Designing a minibinder against a Verrucomicrobiota TPR protein

Let us begin with a tryptophan. It sits near the end of our target, a TPR repeat protein from Verrucomicrobiota, and offers a binder a broad aromatic face. Along the same helical stretch lie a leucine and an isoleucine, bordered by long, charged side chains.

Here is the target: MESKMEFYELGNEALAVGELEKARFYYEKSVECDPSYFEGWQALAMAYYKLGEYEKAVNANKKAIELRPNDSMVWTSLSLAYIRMGNKIEAEKASLRARILSWKNKS

And here is the starting design, an 83-residue minibinder: SSLSDEEKANLISDEVARLAVERDLSFDVAFAIYRAALAALGLEDSGDSDYDFAKALASDKGLSSEEFEELVRIIVEIVRAAQ

Predicted complex (target, then binder):
Amino acid sequence: MESKMEFYELGNEALAVGELEKARFYYEKSVECDPSYFEGWQALAMAYYKLGEYEKAVNANKKAIELRPNDSMVWTSLSLAYIRMGNKIEAEKASLRARILSWKNKS
Amino acid sequence: SSLSDEEKANLISDEVARLAVERDLSFDVAFAIYRAALAALGLEDSGDSDYDFAKALASDKGLSSEEFEELVRIIVEIVRAAQ
Repeated sequence: MESKMEFYELGNEALAVGELEKARFYYEKSVECDPSYFEGWQALAMAYYKLGEYEKAVNANKKAIELRPNDSMVWTSLSLAYIRMGNKIEAEKASLRARILSWKNKS
Repeated sequence: SSLSDEEKANLISDEVARLAVERDLSFDVAFAIYRAALAALGLEDSGDSDYDFAKALASDKGLSSEEFEELVRIIVEIVRAAQ
């Protein structure tokens, strides 16, 4: 099993028992092992968001978007982080992008 | 309408997205026209600037003035219906 995936699974285990800082640490290790690992960036963004580290959540979401720009969920996650930062305009932009992608997937 | 502010925003965003897909609008154009519609309703402080930008962007992307104004009117009605 690749090291990125082992760290990702350790992060998931920590998250399952509510150890958010440990989960963040392992997700950081996951993306350090492979910066192109979409699941690692998505999980890291979620961990930063739950910890209230919204600027870091934005940056991690942007990395995930670079890897999969048509995934509507990462645009939603980006919007939520911008909302918590009070950045209304960027939040609206990201939200609309997510909804357009979602509508494309429904048909 | 008795909808919360959040529910209104979600409804508006979803209807604008549906319109964008239906009319084959790029994200940039759809968002700009949405801002222009807010400007037409007096709902944003930078309204004239947003309207002028949207008109210029729509023209650059090949929409006629008539198509632009129609899309603005449609989105104005989406916003009003949520109010």

All structures and binding effects described here are computed, not measured.

On the binder's first helix, D14 hydrogen bonds to that tryptophan, target W103, and R18 lies against it. Binder N10 and S13 hydrogen bond to target R99, while V16, A17 and A20 cover target L96, R99 and I100. From the second helix, F27 and F31 meet the surface around target K93 and L96, and R35 forms a salt bridge with target E92.

Every mutation is in the binder. Each mutant is built from and compared with the best design so far, which we call the reference.

1. We start with A17->N/R18->M, both on the first helix, where A17 rests against target R99 and I100 and R18 against target W103. The pair is predicted to destabilize the complex greatly. No reliable pose emerges, so we have no new contacts to inspect. Asparagine may crowd a tight spot, or the arginine may be missed.

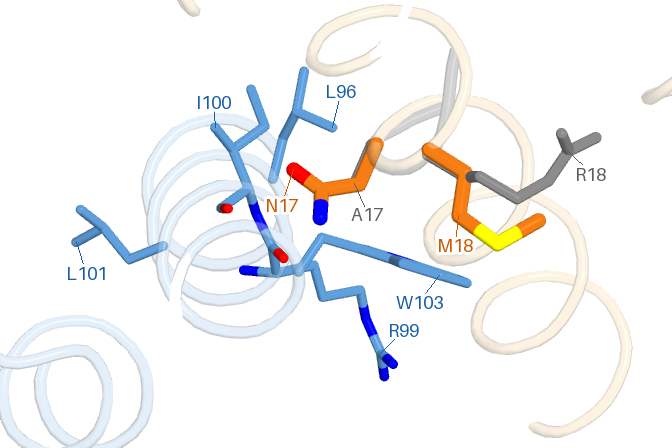
A17->N/R18->M overlaid on the reference pose near target R99, I100 and W103, with old side chains gray, new ones orange and target residues blue. In every panel, a dashed line is a polar contact in that particular model; some don't hold up in repeat predictions, and the text doesn't count them.

2. R18->Q replaces the arginine lying on target W103 with a shorter, neutral amide. Predicted affinity decreases sharply, and the model cannot place the binder with confidence. Arginine's flat, positively charged end stacks well on aromatic rings, and that may be what glutamine fails to supply.

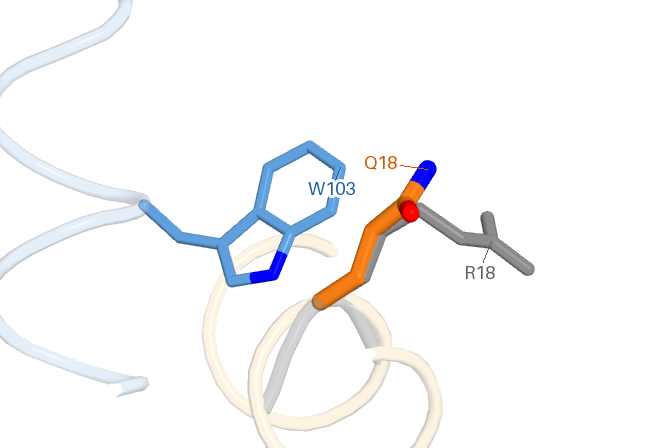
R18->Q overlaid on the reference pose beside target W103.

3. Now consider D14->E/E44->Y. D14 touches and hydrogen bonds to target W103, whereas E44 sits in a loop without a lasting target contact. The calculation disfavors this mutant and gives no dependable pose. Glutamate's extra carbon could misalign the hydrogen bonds, although we cannot rule out the loop mutation.

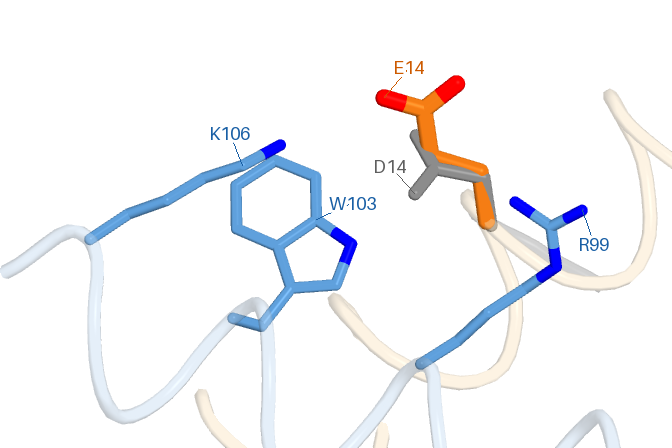
D14->E overlaid on the reference pose near target R99, W103 and K106.

4. On the second helix, Y34->F removes just a hydroxyl from a residue that grazes target E92. By the model, the mutant is far less likely to bind, and its placement is uncertain. The hydroxyl could be a partner for the glutamate, but so faint a contact hardly explains so large an effect.

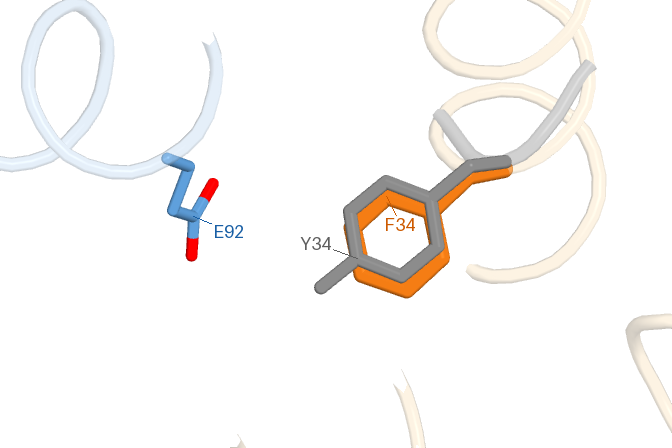
Y34->F overlaid on the reference pose beside target E92.

5. N10->S/R18->E shortens a hydrogen bonding partner of target R99 and reverses the charge next to target W103. The calculation strongly disfavors the combination, and no trustworthy pose results. Given mutant 2, losing the arginine may be enough to account for this; serine's share is unknown.

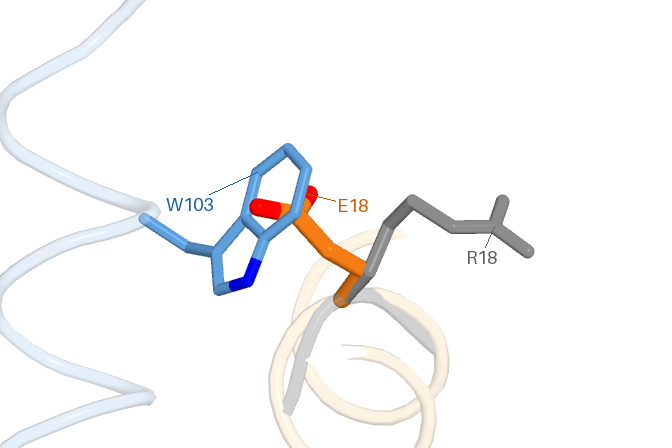
R18->E overlaid on the reference pose beside target W103.

6. A17->M puts a long, hydrophobic side chain where a single methyl group meets target R99 and I100. Predicted affinity decreases steeply. Without a credible pose we can only infer the cause, but the helices may approach too closely here to admit methionine.

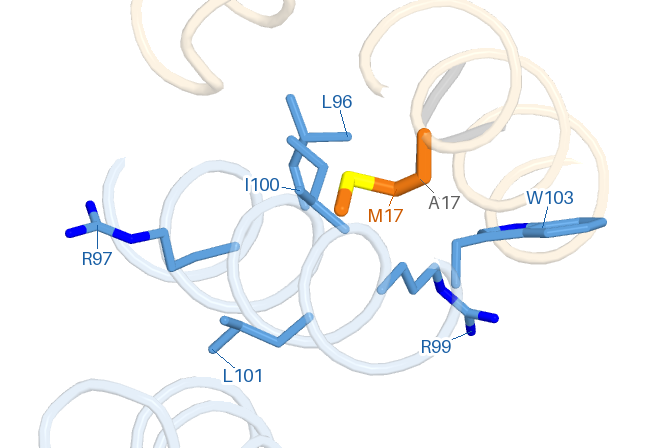
A17->M overlaid on the reference pose among target L96, R99, I100 and W103.

7. Take N10->Y/S49->E. N10 touches and hydrogen bonds to target R99, while S49, on the third helix, has no persistent target contact. The pair is predicted to stabilize the complex greatly, and this mutant becomes the reference. Y10 keeps both kinds of contact with R99, and E49 stays off the interface. Binder S13 switches its hydrogen bond from target R99 to S95, and Y34 now leans on target E92 and hydrogen bonds to it. A tyrosine ring against arginine is a plausible source of the gain, but neither mutation is tested alone.

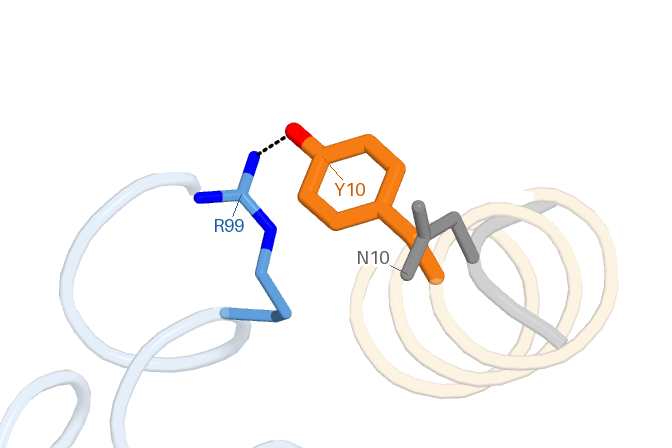
N10->Y beside target R99.

8. With Y10 and E49 carried forward, we revisit R18->Q, at the arginine resting on target W103. The mutant is much less likely to bind, by the model, and again has no reliable pose. Apparently the gains elsewhere cannot cover for this arginine.

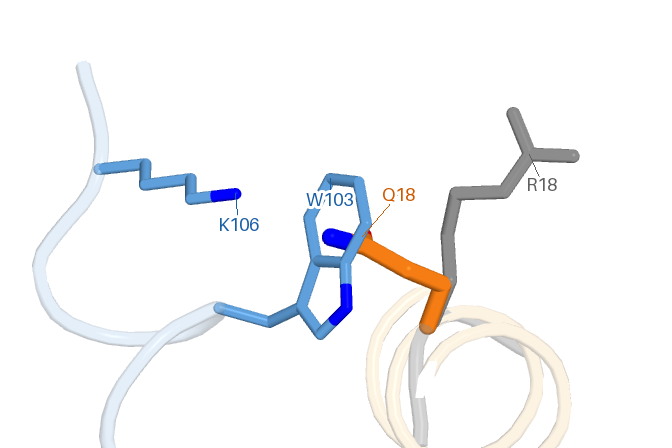
R18->Q overlaid on the reference pose near target W103 and K106.

9. Y10->W offers a larger ring in place of the tyrosine that touches and hydrogen bonds to target R99. The calculation strongly disfavors it. Tryptophan still lies against R99, but the hydrogen bond is gone. This suggests that an aromatic face is not sufficient, and that tyrosine's shape or hydroxyl matters too.

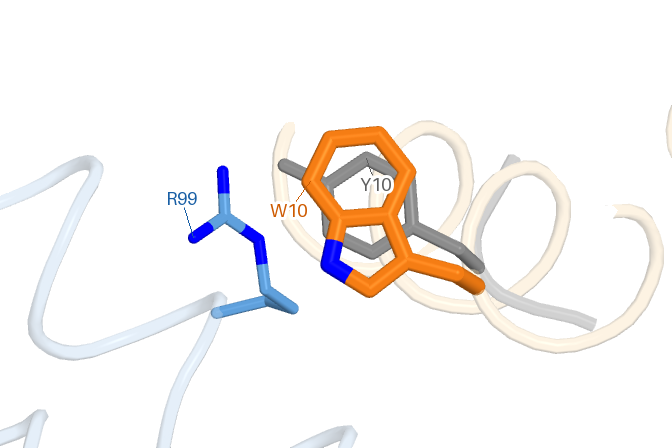
Y10->W beside target R99.

10. Farther along the first helix, V21->F enlarges a residue nestled among target I100, W103 and K104. Predicted affinity decreases. Phenylalanine touches target W103 and S107, giving up I100 and K104. Binder D14 also loses its packing against W103, although new contacts appear with target I83, S95 and R99. The ring probably fits poorly in the space that valine fills.

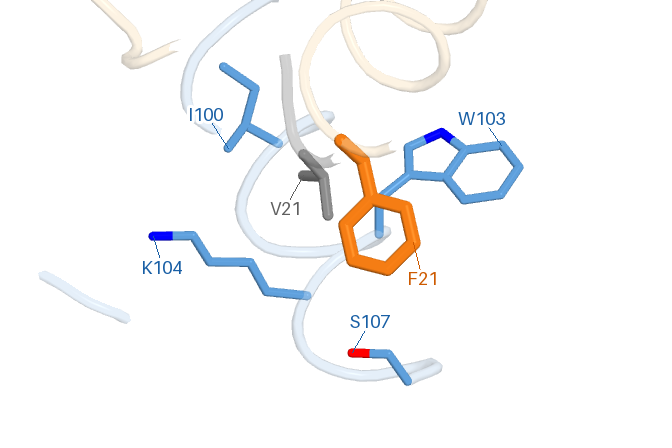
V21->F among target I100, W103, K104 and S107.

11. A17->E brings a negative charge to the alanine facing target R99 and I100. This is predicted to destabilize the complex severely. The binder adopts a different pose, with E17 touching target K93 and L96 and forming a salt bridge to R97. As with methionine, the likely problem is a lack of room in the original arrangement.

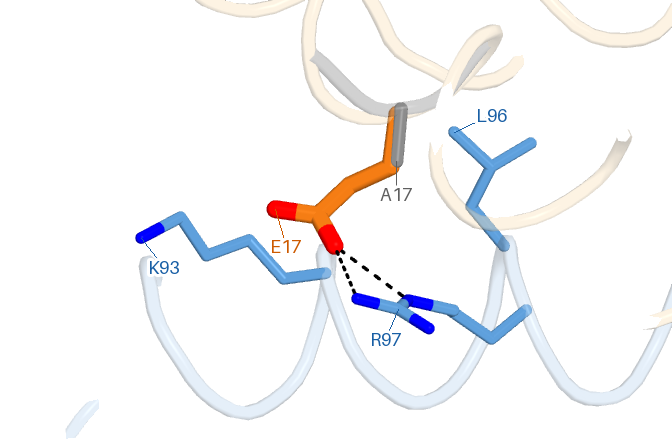
A17->E near target K93, L96 and R97, with the reference binder overlaid on the mutant's pose.

12. Y10->E/R18->K places an acid where tyrosine engages target R99, and a different positive side chain against target W103. Predicted affinity decreases greatly. Both new residues touch the same partners, but position 10 loses its hydrogen bond, as do binder S13 with target S95 and binder Y34 with target E92. Suitable charges alone seem insufficient, though we cannot divide the loss between the mutations.

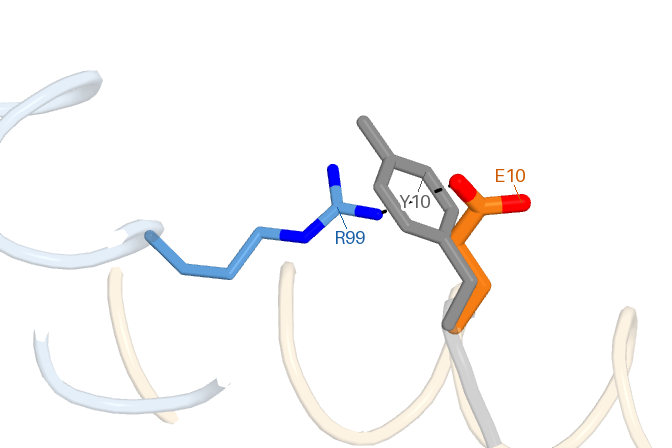
Y10->E beside target R99.

13. On the second helix, F27->V shrinks a side chain that spans target K93, L96, R97 and I100. By the model, this mutant is less likely to bind. Valine reaches only R97 and I100, while binder F31 picks up target I89. The ring's breadth is presumably useful, covering both the leucine and the hydrocarbon stem of the lysine.

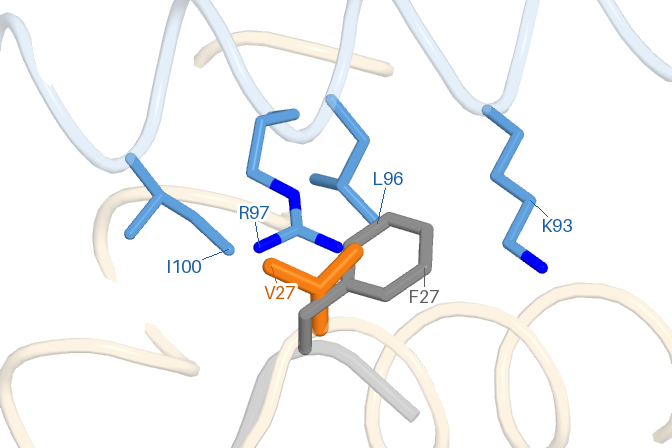
F27->V among target K93, L96, R97 and I100.

14. One turn along, F31->E swaps the ring lying over target E92, K93 and L96 for an acid. The mutant is heavily disfavored by the calculation. E31 retains only K93, and among other shifts, binder D14 loses its packing and backbone hydrogen bond with target W103. Glutamate probably covers the leucine poorly and may be repelled by E92.

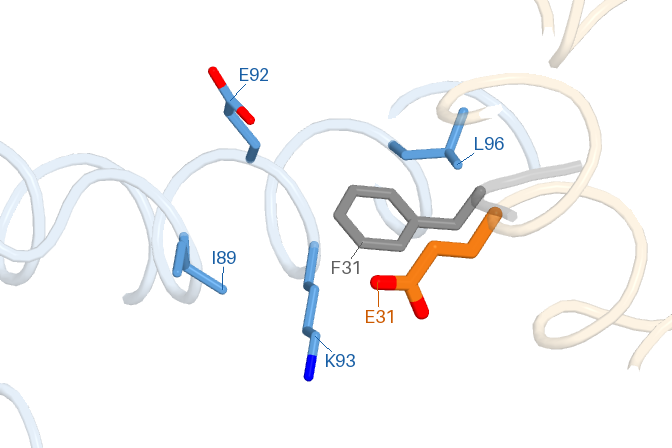
F31->E among target I89, E92, K93 and L96.

15. V16->A trims a first-helix residue that presses on target L96. Predicted affinity increases, and we carry A16 into the new reference. Alanine only brushes L96. Binder S13 leaves target S95 to touch and hydrogen bond to R99, while D14 loses a salt bridge to target R99 and F27 loses contact with target I100. A smaller side chain may let the helix settle more comfortably, but these mixed changes give no clear explanation.

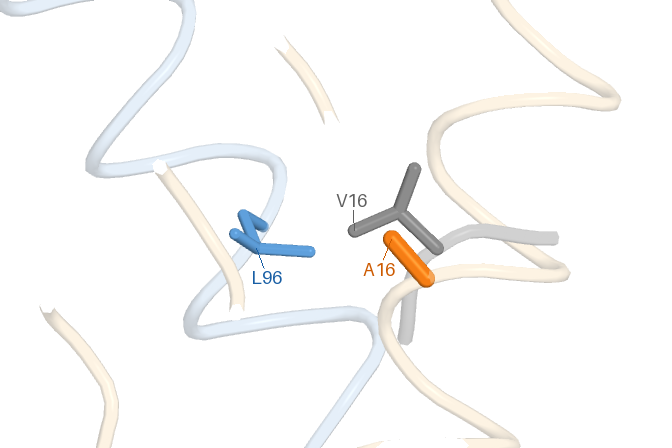
V16->A beside target L96.

16. A17->G/F27->E removes the methyl against target R99 and I100, and replaces the ring now covering target K93, L96 and R97. The pair is predicted to destabilize the complex. Glycine makes only glancing contacts, and binder S13 lets go of R99. E27 touches target I100 and forms a salt bridge with R97, but leaves K93 and L96. The salt bridge may not repay the lost packing, though either mutation could contribute.

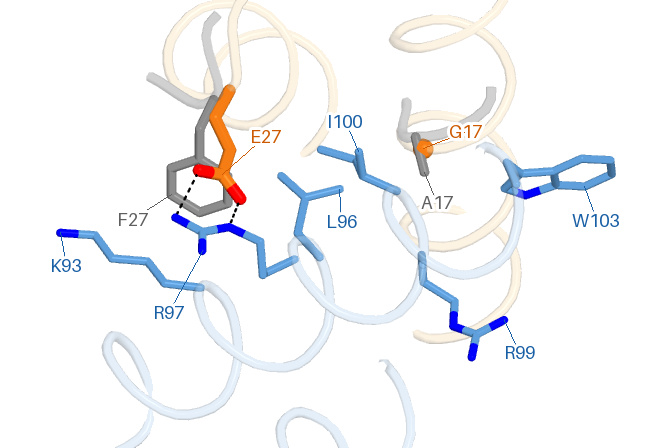
A17->G/F27->E among target K93, L96, R97, R99, I100 and W103.

17. Y10->N/R18->Q restores the original asparagine where tyrosine rests on target R99, and substitutes the arginine on target W103. The model finds binding far less likely. The binder takes another pose, in which N10 skims target R97 and Q18 has no consistent partner. Weakening two supports of the first helix probably costs it its position.

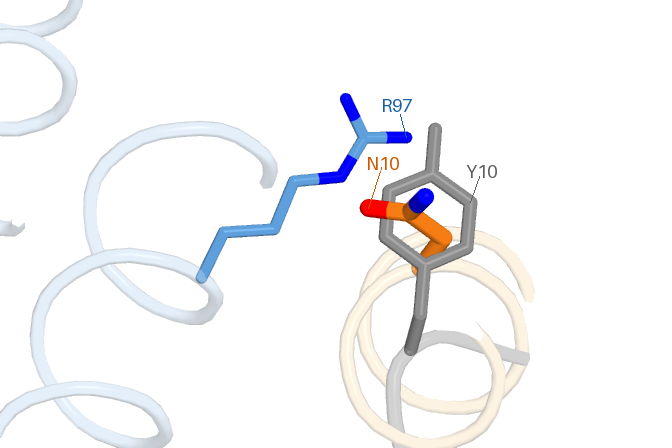
Y10->N near target R97, with the reference binder overlaid on the mutant's pose.

18. A17->G, now by itself, takes away the methyl touching target R99 and I100. Predicted affinity is essentially unchanged, and the reference keeps alanine. Glycine lightly touches target L96, I100 and W103. Binder S13 loses R99, but D14 regains its salt bridge there and F27 regains I100, perhaps in compensation. This points to F27->E as the likelier cause of the loss in mutant 16.

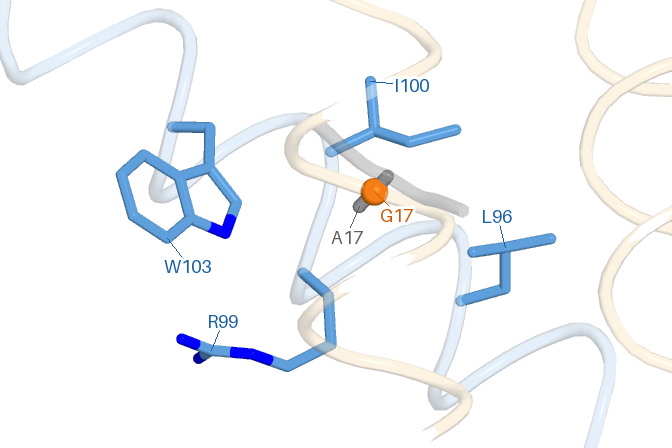
A17->G among target L96, R99, I100 and W103.

19. L38->A shortens a second-helix residue that only just reaches target E92. The calculation neither favors nor disfavors it, so the reference stands. Alanine has no regular target contact, which suggests that the leucine contributes little directly. The predicted pose also changes, however, so we should be cautious about that reading.

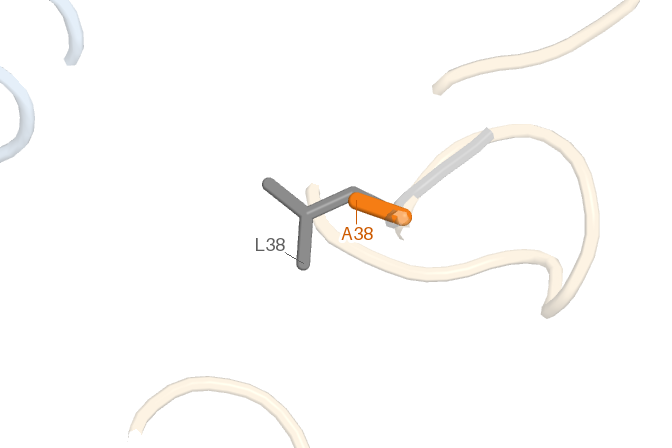
L38->A, with the reference binder overlaid on the mutant's pose.

The best design overall is mutant 15, carrying N10->Y/V16->A/S49->E. Its predicted affinity is far above that of the starting design, and its interface is modelled with confidence.

Here is its sequence: SSLSDEEKAYLISDEAARLAVERDLSFDVAFAIYRAALAALGLEDSGDEDYDFAKALASDKGLSSEEFEELVRIIVEIVRAAQ

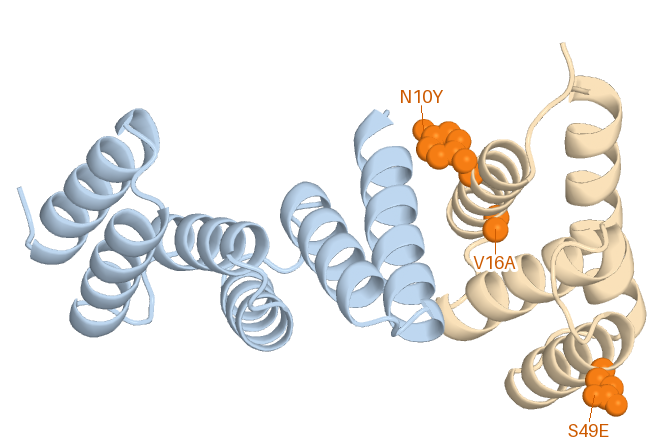
The whole final complex, with the target pale blue, the binder pale orange and the side chains changed by N10->Y/V16->A/S49->E as orange spheres.

So what does this target want? At target W103, the predictions favor arginine at binder position 18, a hydrogen bonding aspartate at 14 and a compact hydrophobic residue, valine, at 21. Every mutant lacking R18 is strongly disfavored, although only glutamine is tested alone. At target R99, they favor tyrosine at 10, which arrives together with E49, while S13 supplies a hydrogen bond.

Where the first helix crosses target L96 and I100, the predictions favor small side chains: alanine at 16, and alanine or glycine at 17. On the second helix they favor broad phenylalanine rings at 27 and 31, covering target L96 and the stems of its charged neighbors. Target E92 is met by tyrosine at 34, hydroxyl intact, and by a salt bridge from R35, which no mutant tests.

The calculations advise against adding bulk at 17 or 21, putting tryptophan at 10, and trading the interface rings for acids. Although this site is rich in lysine and arginine, the predictions favor a close fit over added negative charge at the interface.